Mutations in a nanobody against a Pedobacter cold shock domain-containing protein

The target was a cold shock domain-containing protein from Pedobacter, possibly a single domain of it: MRTGIILSYNRAARYGFVKDINGQKIRFYNEDPLTFFQRLDVVRFRIAFIGSCLRAVNVIHVIDKHGKTISMRTMIN

The site combined strands and loops, with several hydrophobic side chains among polar and charged ones. The starting binder was a 114-residue nanobody: QVQLQESGGGLVQAGGSLRLSCAASGSISSLNPMGWYRQAPGKQREFVAISLAKITEYAGSVKGRFTISRDNAKNTVYLQMNSLEPEDTAVYYCNVLKDLTFYWGQGTQVTVSA

Predicted complex (target, then binder):
């Protein structure tokens, strides 16, 4: 599993891009219809080739010890 | 545990520049996200910039004017602030995410006069 941050997410189309720790911009499709992402959310994911295209799969939020999603946008408290 | 100390704040005229530093104690690496945030009086703390390995991202209001960088040998993150405007006046905070916990510095005041 790799760590990255969400660069963009289209709610209607349920796809977006993550940027991984190597600076690669990688497309993903949101696999969970009950989950939404926002720019700067911290996520974990795996790399896969689907066809000949690099994709981020199993994209999930990183959760703190209180069960809240972690985002670098967080205003604190 | 991580302790953070910001420095480099001060008073500057509009159009001027400042460089903020945030020194971290303890063991951190480029794989621990570090960020800059700011809080103006009466407002909520807002995101300014983030550094995670080769990732850098900025708030739209500072993009093109501010640059985040890191010196891993010194466990220090920097914020170069150019073309400062009065609305950039705030207390600037750094943070780091380690072991699913955010650690914050105490802040440094930046005041931009007209």
């Amino acid at each position: 599993m790799r760590t990255g941050i969400i660069l963009s997410y289209n709610r209607a189309a349920r796809y977006g891009f993550v940027k991984d720790i190597n600076g690669q911009k990688i497309r993903f499709y949101n696999e969970d219809p009950l989950t939404f992402f926002q720019r700067l959310d911290v996520v974990r994911f795996r790399i896969a080739f689907i066809g000949s295209c690099l994709r981020a799969v199993n994209v999930i939020h990183v959760i703190d010890k209180h069960g809240k999603t972690i985002s670098m946008r967080t205003m604190i408290n | 545990q991580v302790q953070l100390q910001e420095s480099g704040g001060g008073l500057v005229q509009a159009g001027g520049s400042l460089r903020l530093s945030c020194a971290a104690s303890g063991s951190i690496s480029s794989l621990n996200p570090m960020g800059w945030y700011r809080q103006a009086p009466g407002k909520q703390r807002e995101f300014v910039a983030i550094s995670l390995a080769k990732i850098t991202e900025y708030a739209g209001s500072v993009k093109g004017r501010f640059t985040i960088s890191r010196d891993n040998a010194k466990n220090t993150v920097y914020l170069q602030m150019n073309s400062l405007e009065p609305e950039d006046t705030a207390v600037y905070y750094c943070n780091v995410l380690k072991d699913l916990t955010f650690y914050w510095g105490q802040g440094t005041q930046v005041t931009v006069s007209a």

All structures and binding effects here came from computation, not experiment. Residues are numbered sequentially along each chain, not by an antibody scheme.

At the outset, the binder's CDR2 lay against target I5, L7, K19 to N22, R39 and L40. CDR1 touched target I21 and M72, CDR3 covered target I70 and M72, and the framework reached target L40 and M72. Each trial was compared with the working design, the best one up to that point.

Trial 1 made L100H in CDR3, where the leucine rested on target I70. Following this mutation, predicted binding was reduced. The variant could not be placed reliably on the target; a polar ring may have been a poorer partner for isoleucine.

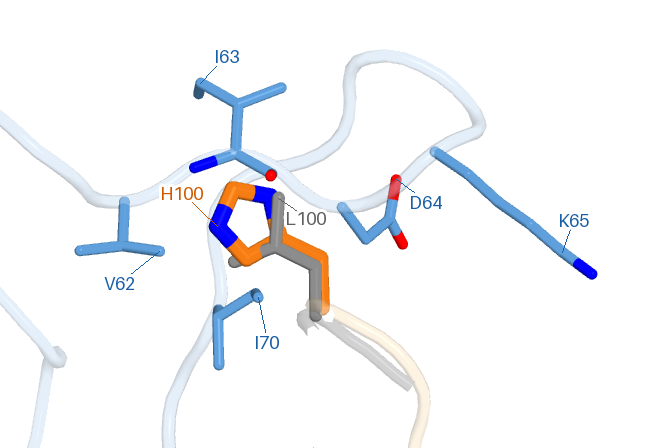
L100H is shown with the old side chain in gray, the new one in orange, and target V62, I63, D64, K65 and I70 in blue. Here and below, any dashes link polar atoms that lie close in one sampled model; some don't hold up in repeat predictions, and the text doesn't count them.

Trial 2 made L97G, removing another CDR3 side chain that touched target I70. Computed affinity diminished versus the working design. No dependable complex emerged, perhaps because glycine gave up a hydrophobic contact and loosened the loop.

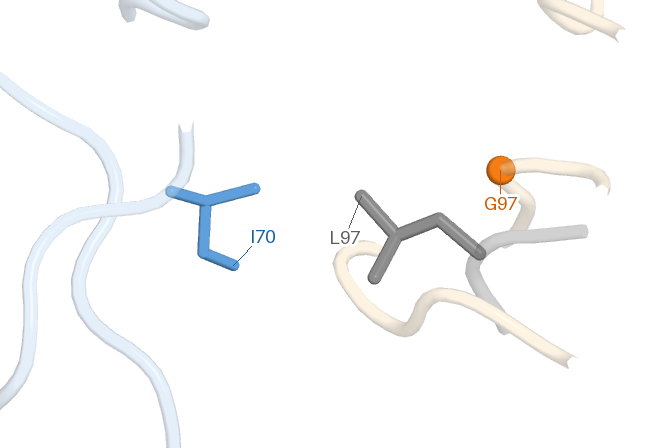
L97G is shown beside target I70.

Trial 3 made L52Y in CDR2, where the leucine contacted target I21. The mutation was predicted to be affinity-enhancing, and it joined the working design. The tyrosine kept target I21 and also reached T3 and I5, so its larger ring probably helped by covering more of the neighboring strand.

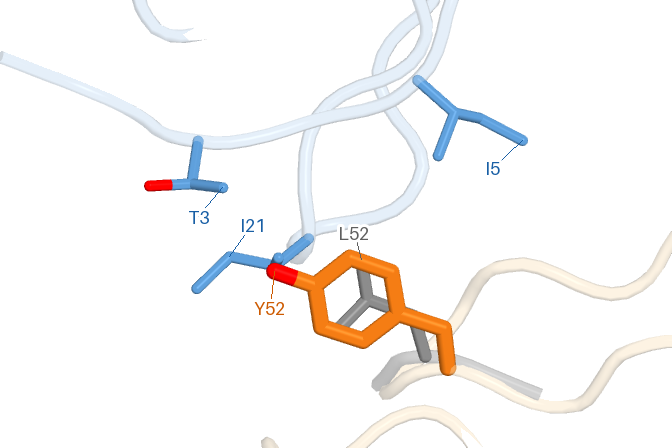
L52Y is shown with target T3, I5 and I21.

Trial 4 made P33M in CDR1, where the proline sat against target M72. When methionine went in, modelled affinity fell. It touched target I5 and V42 as well as M72, and binder Y37 gained packing against target M72. These added contacts did not explain the loss.

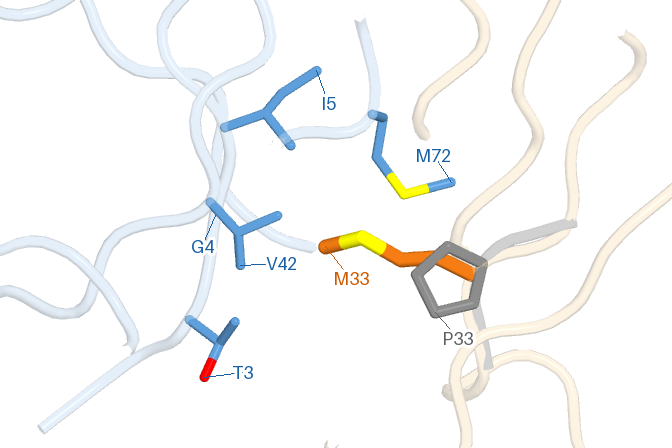
P33M is shown with target I5, V42 and M72.

Trial 5 made I55Y in CDR2, where the isoleucine lay against target I5, K19, D20 and I21. The predicted effect was much weaker binding. No bound arrangement could be trusted, and the bulky ring may not have fitted the loop as it then stood.

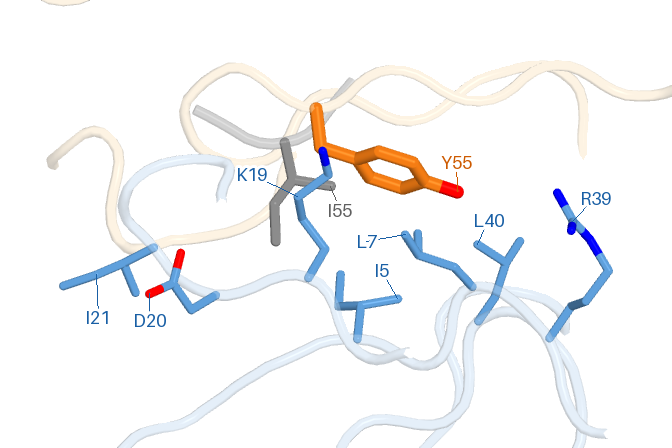
I55Y is shown among target I5, K19, D20 and I21.

Trial 6 combined P33M and I55Y, replacing the proline on target M72 and the isoleucine on target I5 and K19 to I21. With both, the binder was predicted to bind less tightly. Binder M33 touched target G4, I5, V42 and M72, while Y55 kept only target I5 and K19. Binder Y52 gained a hydrogen bond to the backbone of target T3, and binder E57 traded packing on target L7 for R39. The loss was smaller than with I55Y alone, suggesting that the two effects were not additive.

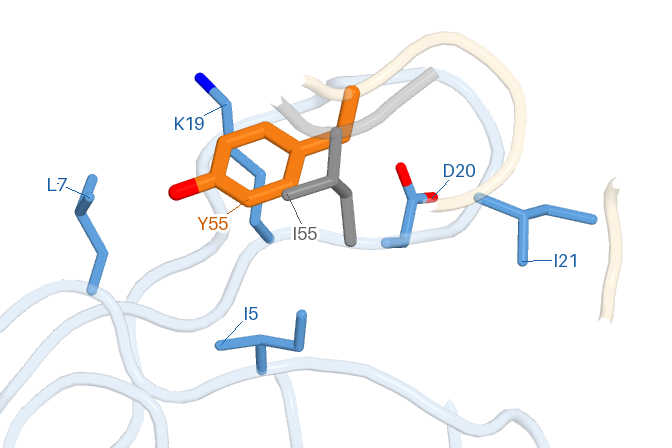
I55Y is shown with target I5, L7, K19, D20 and I21.

Trial 7 made A53D in CDR2, where the alanine touched target I21. Following the change, computed binding was greatly reduced. The complex was too uncertain to read contacts from, but a larger, charged group probably sat poorly against the isoleucine.

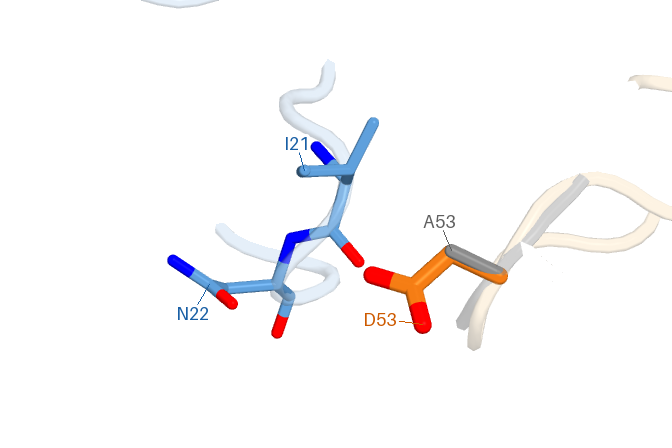
A53D is overlaid on the earlier design's pose, near target I21 and N22.

Trial 8 made Y52D, replacing the ring that spanned target T3, I5 and I21. Predicted affinity diminished sharply, and the binder found no convincing placement. Aspartate was probably too short to cover this largely nonpolar patch and costly to bury there.

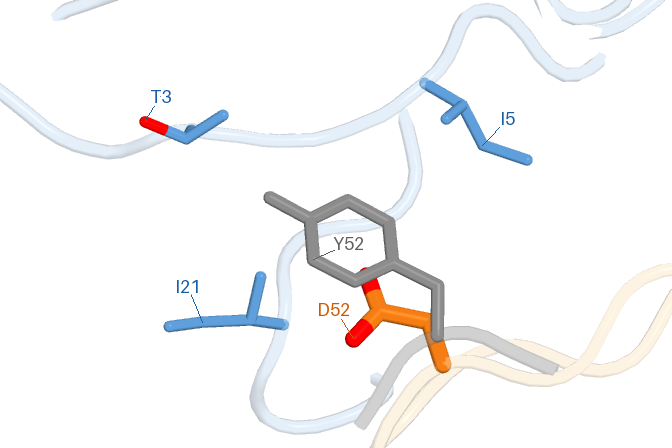
Y52D is overlaid on the earlier design's pose, with target T3, I5 and I21.

Trial 9 combined A53G and I55Y. The alanine had touched target I21, and the isoleucine target I5 and K19 to I21. The pair was predicted to be strongly affinity-enhancing, and both mutations were carried forward. G53 only grazed target I21, and Y55 lay on target I5 and K19. Binder P33 and I50 gained contact with target I5 and binder Y37 with target M72, while binder E57 lost target L7. Since I55Y alone had fared badly, glycine may have supplied the room or backbone freedom needed to seat the tyrosine. A53G was not tried by itself.

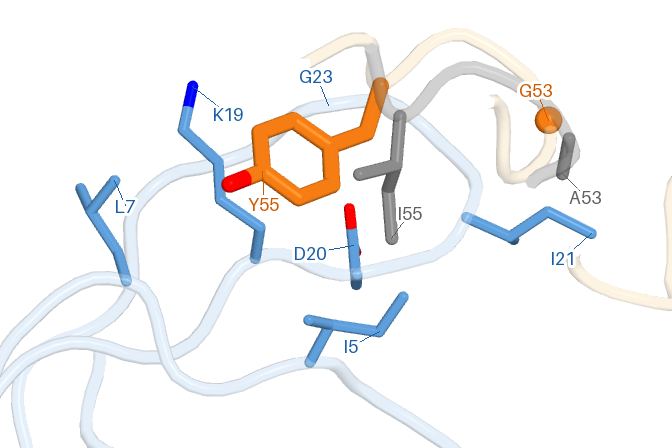
A53G and I55Y are shown with target I5, K19, D20, I21 and G23.

Trial 10 combined Y52M and Y55P. Y52 had contacted target T3, I5, D20 and I21 and hydrogen-bonded to the T3 backbone, while Y55 had covered target I5 and K19. Binding was expected to be far weaker, and no reliable complex formed in the prediction. Losing both rings and the hydrogen bond, or constraining the loop with proline, could have been responsible, but the two mutations' effects could not be separated.

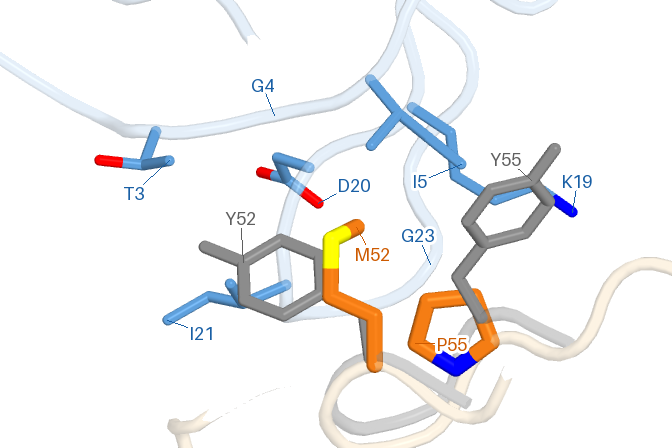
Y52M and Y55P are shown with target T3, I5, K19, D20 and I21.

Trial 11 returned to P33M, with the proline now touching target I5 and M72. With methionine, the binder was predicted to bind more tightly, and the mutation was kept. M33 held both contacts and added target V42, although binder I50 lost target L40 and binder L97 lost target V42. The methionine had the same partners as in trial 4, so contacts alone did not explain the reversal. The altered CDR2 may have let it settle more comfortably.

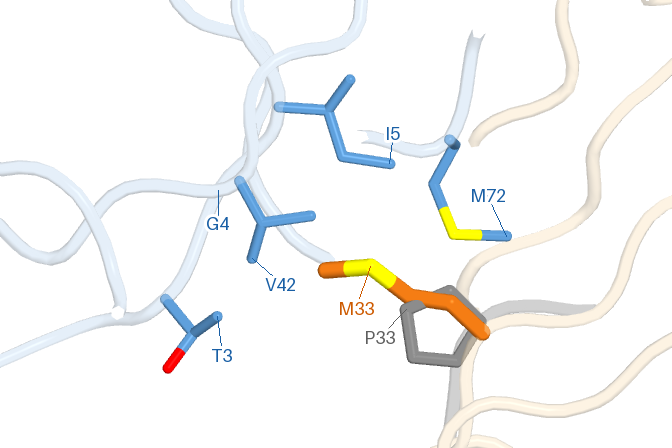
P33M is shown near target T3, G4, I5, V42 and M72.

Trial 12 made S30R in CDR1, where the serine scarcely reached target I21. Following the mutation, predicted binding was essentially unaltered, and the working design kept serine. Arginine did rest against target I21, but the contact may have been too peripheral to matter.

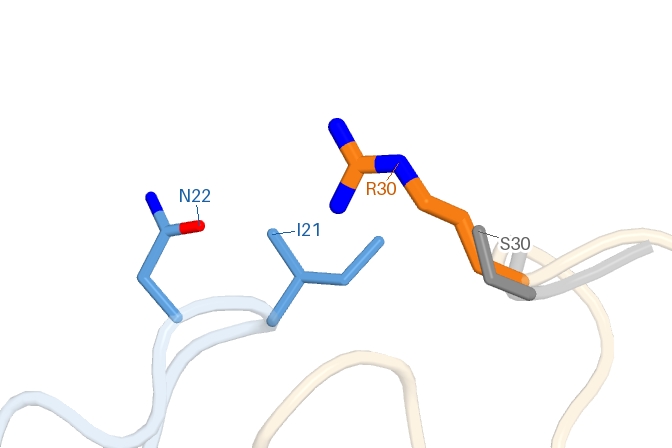
S30R is shown beside target I21 and N22.

Trial 13 made L97I in CDR3, where the leucine lay on target I70. Modelled affinity diminished greatly versus the working design. The isoleucine contacted target M72 instead. Together with L97G, this suggested that the position depended on leucine's shape and reach, which a side chain branching closer to the backbone could not reproduce.

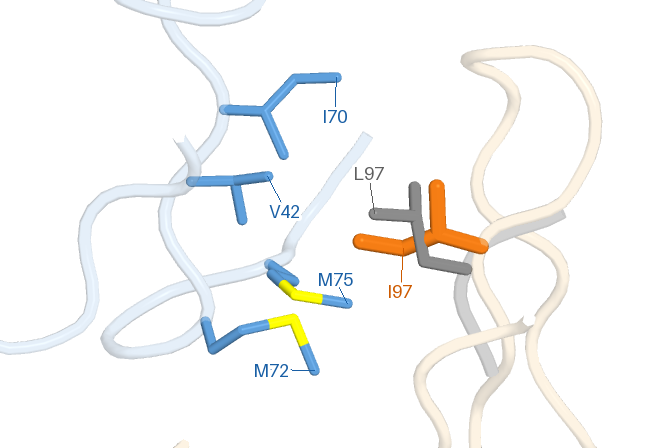
L97I is shown with target V42, I70, M72 and M75.

Trial 14 made L100P, changing the other leucine on target I70. It was computed to be affinity-reducing. The proline only brushed target I63, D64, K65 and I70. Binder L97 regained target V42 and binder D99 formed a salt bridge with target R44, but these apparently did not make up for the lost leucine packing.

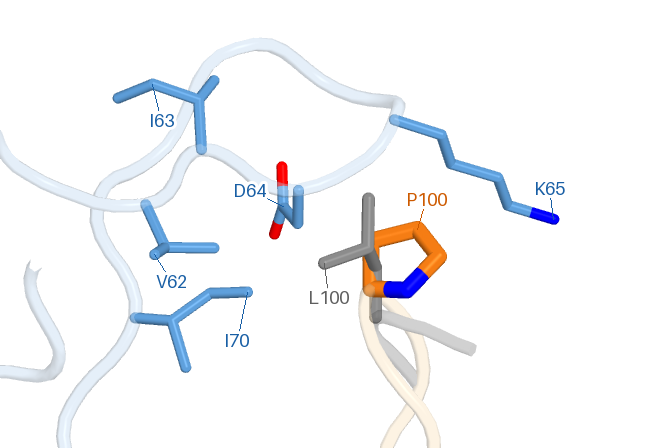
L100P is shown with target I63, D64, K65 and I70.

Trial 15 made Y52G, removing the side chain that hydrogen-bonded to target T3 and lay across T3, I5, D20 and I21. The predicted effect was much weaker binding, with no trustworthy placement. As glycine added no charge, the result pointed to the value of the tyrosine itself, though extra loop flexibility may have contributed.

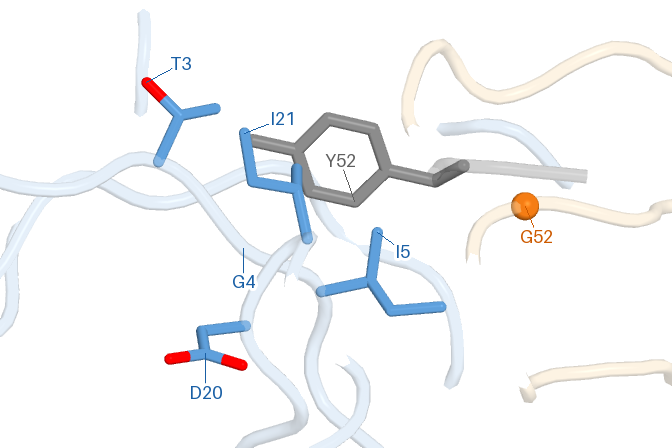
Y52G is shown with target T3, I5, D20 and I21.

Trial 16 made G53H, where the glycine had only a glancing contact with target I21. With histidine, the binder was predicted to bind far less tightly, and its position on the target was unresolved. Like aspartate earlier, histidine may have been too large for this part of CDR2.

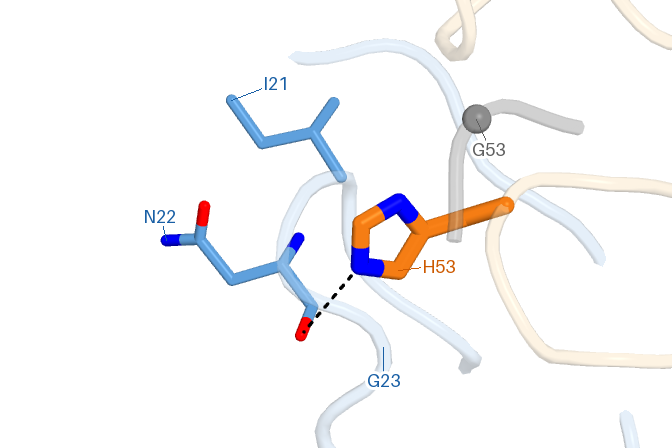
G53H is shown near target I21, N22 and G23.

Trial 17 made Y52E, again replacing the tyrosine on target T3, I5, D20 and I21. Following this mutation, computed binding was greatly reduced, and no credible complex resulted. Glutamate lacked the ring's broad surface and probably brought an unwelcome negative charge near the target's isoleucines and D20.

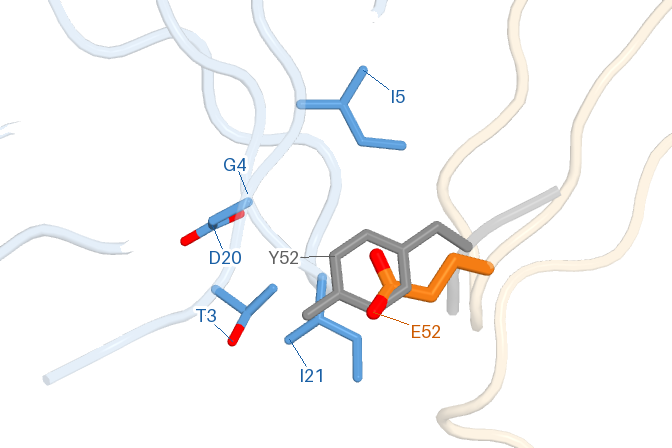
Y52E is overlaid on the earlier design's pose, with target T3, I5, D20 and I21.

The best design overall came from trial 11 and carried P33M, L52Y, A53G and I55Y: QVQLQESGGGLVQAGGSLRLSCAASGSISSLNMMGWYRQAPGKQREFVAISYGKYTEYAGSVKGRFTISRDNAKNTVYLQMNSLEPEDTAVYYCNVLKDLTFYWGQGTQVTVSA

It was predicted to bind far better than the starting nanobody, and its interface was modelled with confidence.

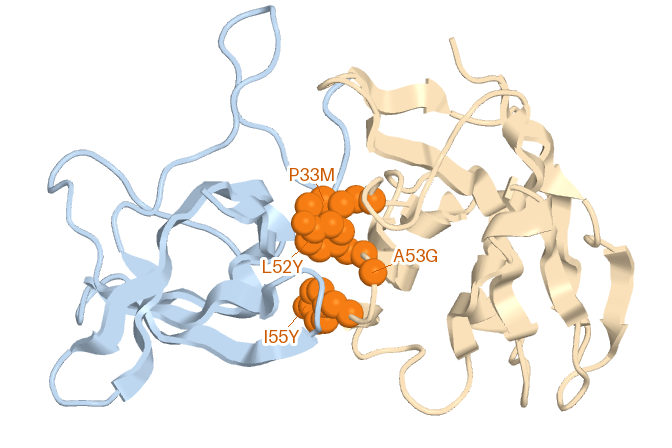
The whole final complex is shown with the target in pale blue, the binder in pale orange, and side chains that differ from the start as orange spheres.

The predictions favored a binder that covered two hydrophobic areas of the target, one around I5 and I21 and the other around I70 and M72. On the first, they favored tyrosine at binder position 52, offering a broad ring and a hydrogen bond to the target T3 backbone, and a very small residue at 53. Tyrosine at 55 was favored only alongside glycine at 53. Methionine at 33, bridging target I5, V42 and M72, helped only once that pair was present. On the second area, leucine was preferred at binder positions 97 and 100, both against target I70.

Unmutated binder residues completed the modelled interface, though their preferences went untested. Y37 and K54 hydrogen-bonded to the target backbone at M72 and I21, binder E57 and Y58 engaged target R39, and binder L31, F47, I50, F102 and W104 added nonpolar packing. The predictions disfavored acidic residues or glycine at binder position 52, aspartate or histidine at 53, glycine or isoleucine at 97, histidine or proline at 100, and replacing the tyrosines at 52 and 55 together with methionine and proline.